# Mutating a minibinder against a MoaF-like protein

The target is a MoaF-like domain-containing protein from the Terrabacteria group.

Target sequence: MTVFEKVRGKRVDVDYESGDHYVSDYLSESELRWNALSVVGEGEPSSEVDPYDAVALGEDVYMVNWIEEAGVVASQVADFGNSRVTTFLTWPEEGAHGGRGKMVLEGRLTLVG

Starting binder: MSEGERREEENRRYREFEEEAERKLKEVIRLAKEFREKGIKSKEFEGKLKDILDIREKAKKDPRAFQIYRHLLNEALEVAERVKREEGIDNQ

None of these binders has been made or tested; all structures and binding effects are predictions.

## Helix 3 and its neighbours

Trial 1. Does the E10H/H71F variant show enhanced predicted affinity over the starting design?

Prediction: No, greatly diminished. In the starting binder, E10 on helix 1 hydrogen-bonds to target H21, while H71 on helix 3 rests against target W91 and M103. Phenylalanine keeps a ring but lacks histidine's polar nitrogens. The variant cannot be placed reliably, and neither mutation can be blamed alone.

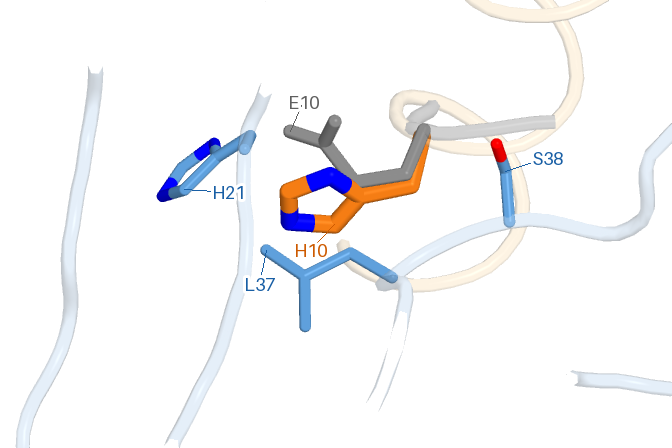
E10H overlaid on the earlier pose near target H21, L37 and S38, with the old side chain gray, the new one orange and target residues blue. In every panel, a dashed line is a polar contact in that particular model; only those that persist from model to model count as bonds in the text.

Trial 2. What's the verdict on R64V with L72T?

Prediction: Unfavourable, with much weaker binding expected. Binder R64 lies against target Y22, V72 and L89 and forms a salt bridge with E68, which valine cannot do. Binder L72 only grazes the target. With no dependable model of the complex, their effects remain entangled.

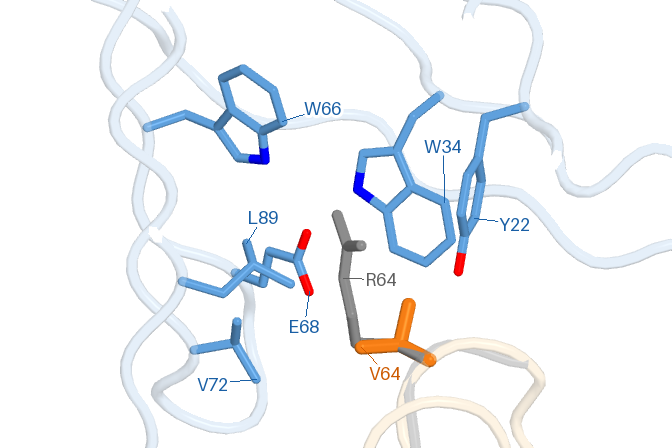
R64V overlaid on the earlier pose, near target Y22, E68, V72 and L89.

Trial 3. If E10N and R64F went into the binder, would the modelled complex be more or less stable?

Prediction: Far less stable. Both mutations remove a charge, and phenylalanine cannot replace arginine's pairing with target E68. The variant's own contacts are too uncertain to establish a cause.

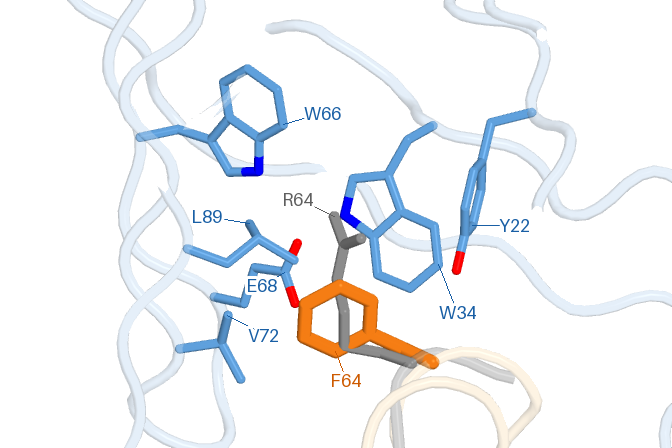
R64F overlaid on the earlier pose, near target Y22, W34 and E68.

Trial 4. Does F66H/I68S show enhanced predicted affinity over the starting design?

Prediction: No, sharply diminished. On helix 3, F66 touches target V40 and I68 touches target W91. Polar replacements plausibly suit these hydrophobic partners poorly, although no clear binding arrangement emerges to confirm it.

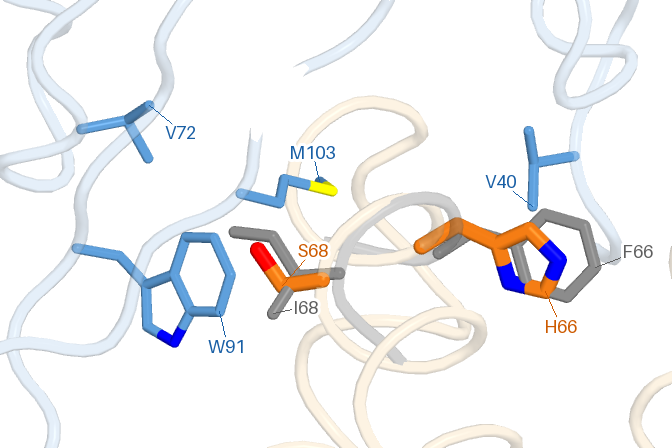
F66H and I68S overlaid on the earlier pose, near target V40 and W91.

Trial 5. What's the verdict on K61F with H71W?

Prediction: Unfavourable, with far weaker computed binding. K61 on helix 2 merely brushes target V40 and G43. Tryptophan may be too bulky for the place binder H71 occupies, but the variant's position is unresolved and either mutation could be responsible.

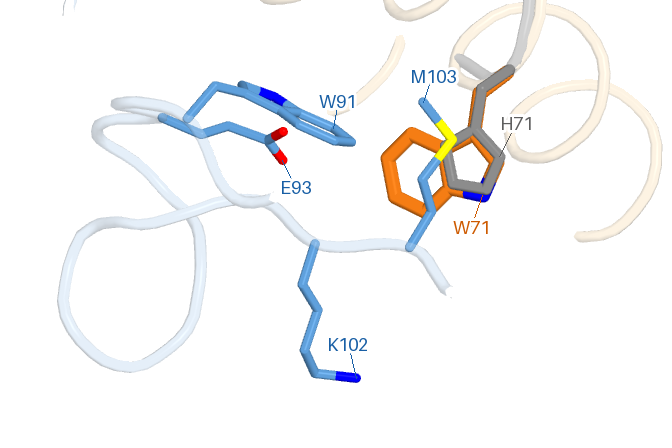
H71W overlaid on the earlier pose, near target W91, K102 and M103.

Trial 6. With E10Q and R64V, would the modelled complex be more or less stable?

Prediction: Much less stable. Glutamine keeps glutamate's length but presents no charge to target H21, and valine offers none to target E68. No trustworthy structure shows which difference matters.

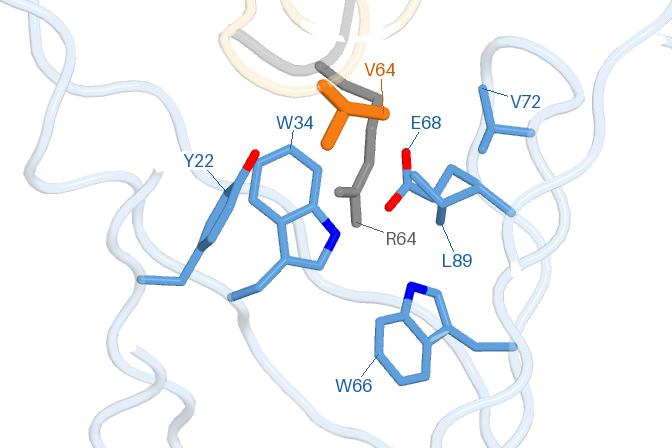
R64V among target Y22, W34, E68 and V72.

## Helix 1 beside target H21 and L37

Trial 7. Does E10H/E18Y show enhanced predicted affinity over the starting design?

Prediction: No, comparable. Binder H10 still touches target L37 but loses the hydrogen bond to H21. Binder Y18 gives up glutamate's bond to the target G41 backbone and finds no lasting partner. Both bonds seem dispensable here, which casts suspicion on H71F in trial 1. The starting design stays.

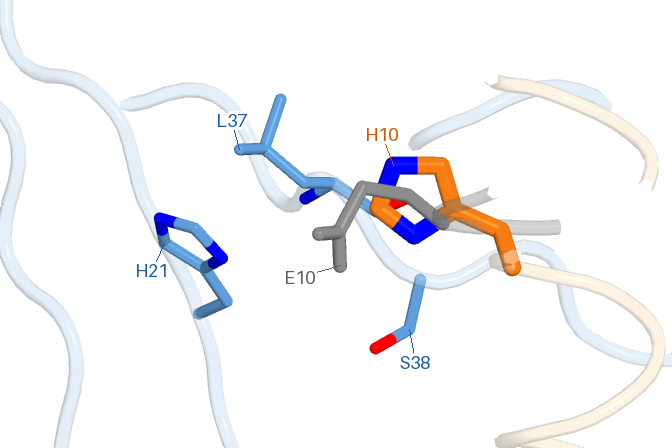
E10H beside target H21, L37 and S38.

Trial 8. What's the verdict on E10Y with F17M?

Prediction: Favourable: modelled binding improves. Binder Y10 lies against target H21 and L37 without the former hydrogen bond, and M17 meets target G19 as phenylalanine does. Flexible methionine might fit better over glycine, but the contacts single out neither mutation. Both carry forward into the best design so far.

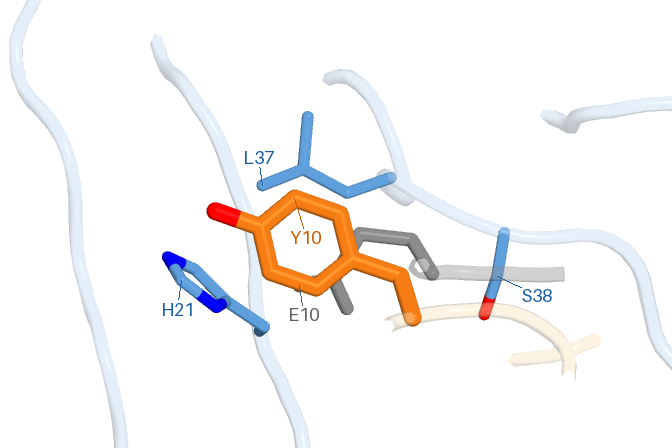
E10Y beside target H21, L37 and S38.

## Contacts around target W91, Y22 and V40

Trial 9. If I68V went into the binder, would the modelled complex be more or less stable?

Prediction: Less stable. Valine, one carbon smaller, still reaches target W91, but the binder shifts. Binder F66 leaves target V40, and binder Q67 loses its hydrogen bond to target Y22. New contacts, including a salt bridge from binder R6 to target D15, apparently fail to compensate.

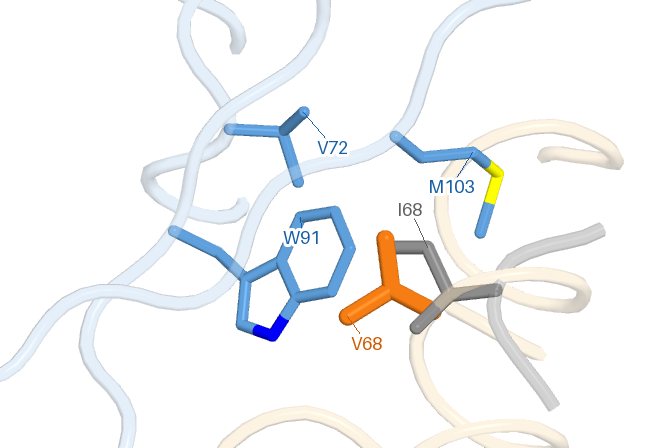
I68V near target V72, W91 and M103.

Trial 10. Does I68Q show enhanced predicted affinity over the best design so far?

Prediction: No, greatly diminished. A polar amide replaces the hydrocarbon facing target W91, and no reliable complex emerges. Together with the valine result, this suggests that the position needs both isoleucine's size and its hydrophobicity.

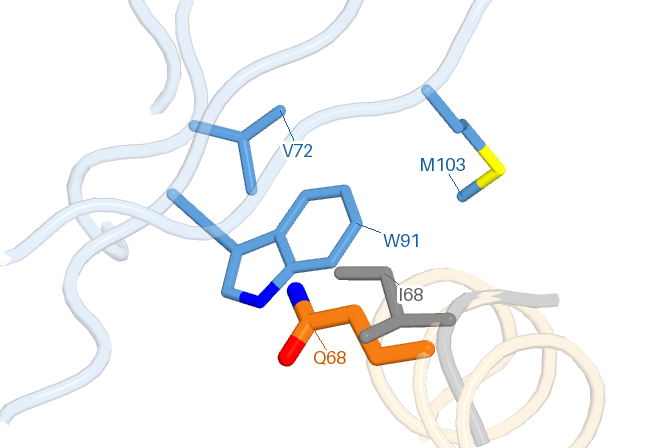
I68Q near target V72, W91 and M103.

Trial 11. What's the verdict on R64D with Q67L?

Prediction: Unfavourable, with much weaker binding expected. Aspartate would bring negative charge toward target E68, and leucine cannot make glutamine's hydrogen bonds to target D20 and Y22. Either could hurt, but the variant's placement is uncertain.

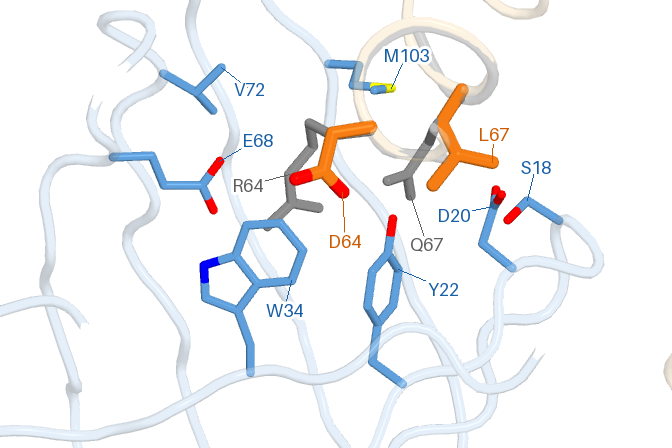
R64D and Q67L overlaid on the earlier pose, near target D20, Y22 and E68.

Trial 12. With Y14E and F66I, would the modelled complex be more or less stable?

Prediction: Less stable. Binder Y14 and F66 both lean on V40 in a target loop. Afterwards, binder E14 keeps only the contact with target S38, and I66 has no consistent partner. Uncovering the hydrophobic valine may explain the decline.

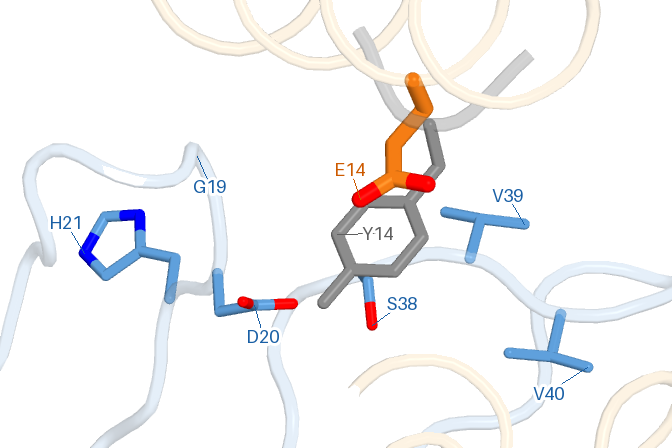
Y14E near target S38, V39 and V40.

Trial 13. Does H71I show enhanced predicted affinity over the best design so far?

Prediction: No, severely diminished. Binder H71 sits against target W91 and M103 and, in this design, hydrogen-bonds to the target K102 backbone. The variant has no well-defined bound position. Isoleucine lacks both the flat ring and the polar atoms, so hydrophobicity alone appears insufficient.

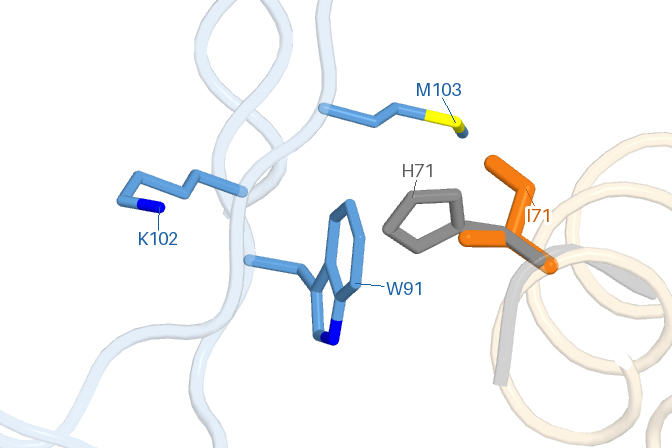
H71I overlaid on the earlier pose, near target W91, K102 and M103.

## Helix 2 and the target's E93 loop

Trial 14. What's the verdict on D51A?

Prediction: Favourable: computed binding improves greatly. Binder D51 holds a negative charge close to target E93. Alanine keeps the contact without the charge, probably relieving repulsion. Elsewhere, binder R64 gains contact with target Y22 and binder F66 leaves target V40. D51A joins the best design so far.

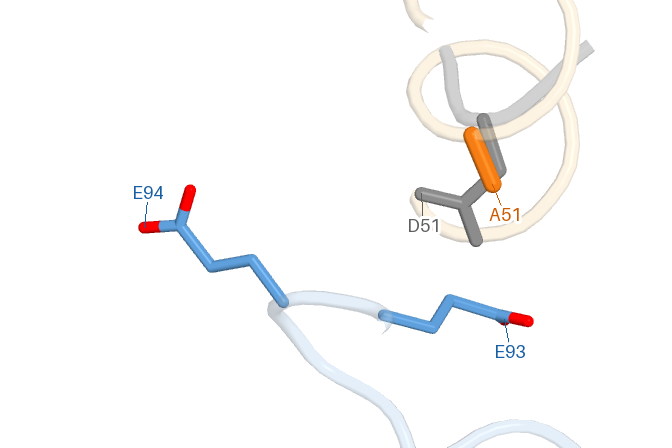
D51A beside target E93 and E94.

## Helix 1 and the junction of helices 2 and 3

Trial 15. If Y10E and P63A went into the binder, would the modelled complex be more or less stable?

Prediction: More stable. Restored binder E10 regains its hydrogen bond to target H21. Binder A63 trades proline's packing against target A36, V40 and S46 for a backbone hydrogen bond to S46. Alanine's backbone NH, which proline lacks, may allow this. Neither mutation is tested alone, and both carry forward.

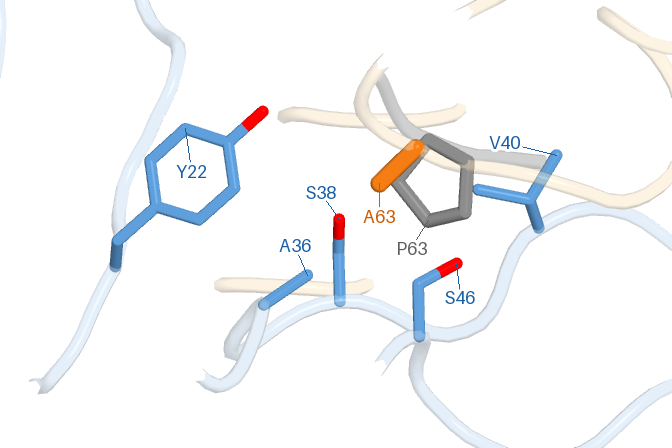
P63A near target A36, V40 and S46.

Trial 16. Does R64V show enhanced predicted affinity over the best design so far?

Prediction: No, comparable. Valine loses the salt bridge to target E68 and the hydrogen bond to Y22, but nestles against target Y22, W34 and V72, which may compensate. The losses in trials 2 and 6 may therefore reflect the accompanying mutations or the earlier background. R64 stays.

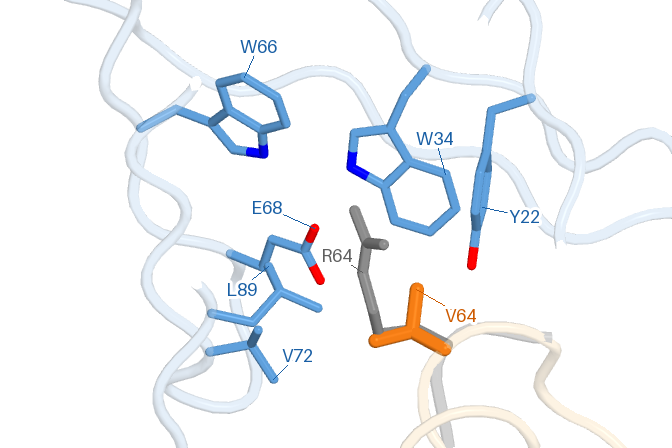
R64V among target Y22, W34, E68 and V72.

Trial 17. What's the verdict on K60F?

Prediction: Neutral. Expected binding is about unchanged. Lysine and phenylalanine both only skim target V40 and G41, so the ring probably buries little surface. Binder R64 loses its packing against target Y22 without evident cost. K60 stays.

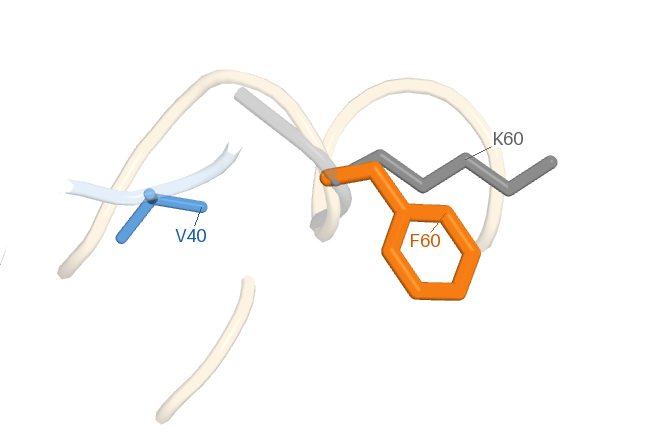
K60F near target V40.

## What the target wants from a binder

The best design overall comes from trial 15. It differs from the start by F17M, D51A and P63A, and its predicted binding is far better.

Final binder: MSEGERREEENRRYREMEEEAERKLKEVIRLAKEFREKGIKSKEFEGKLKAILDIREKAKKDARAFQIYRHLLNEALEVAERVKREEGIDNQ

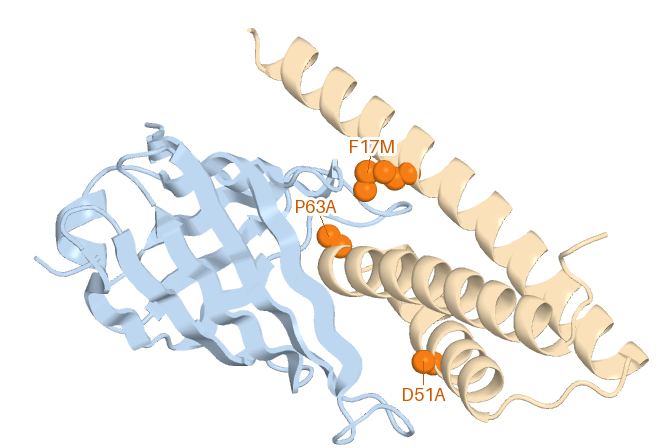
The final complex, with the target pale blue, the binder pale orange and side chains that differ from the start as orange spheres.

The predictions favour an interface built around helix 3. Binder I68 supplies a hydrophobic side chain of sufficient size against target W91, and H71 supplies a compact, hydrogen-bonding ring beside target W91, K102 and M103. Binder Q67 and R70 offer polar partners to target D20, though neither is tested alone. Position 64 accepts arginine or valine in the final background.

On helix 2, the predictions strongly favour small, neutral alanine over aspartate at 51, facing target E93, which also pairs with binder K48. On helix 1, R13 pairs with target D15 and aromatic Y14 covers target V40, while position 10 tolerates some variety. M17 and, on helix 3, A63 each belong to a favourable pair, without individual credit.

The predictions argue against negative charge at binder 51, smaller or polar residues at 68, replacing H71 with a hydrophobic residue, combining R64D with Q67L, and removing the rings at 14 and 66 together.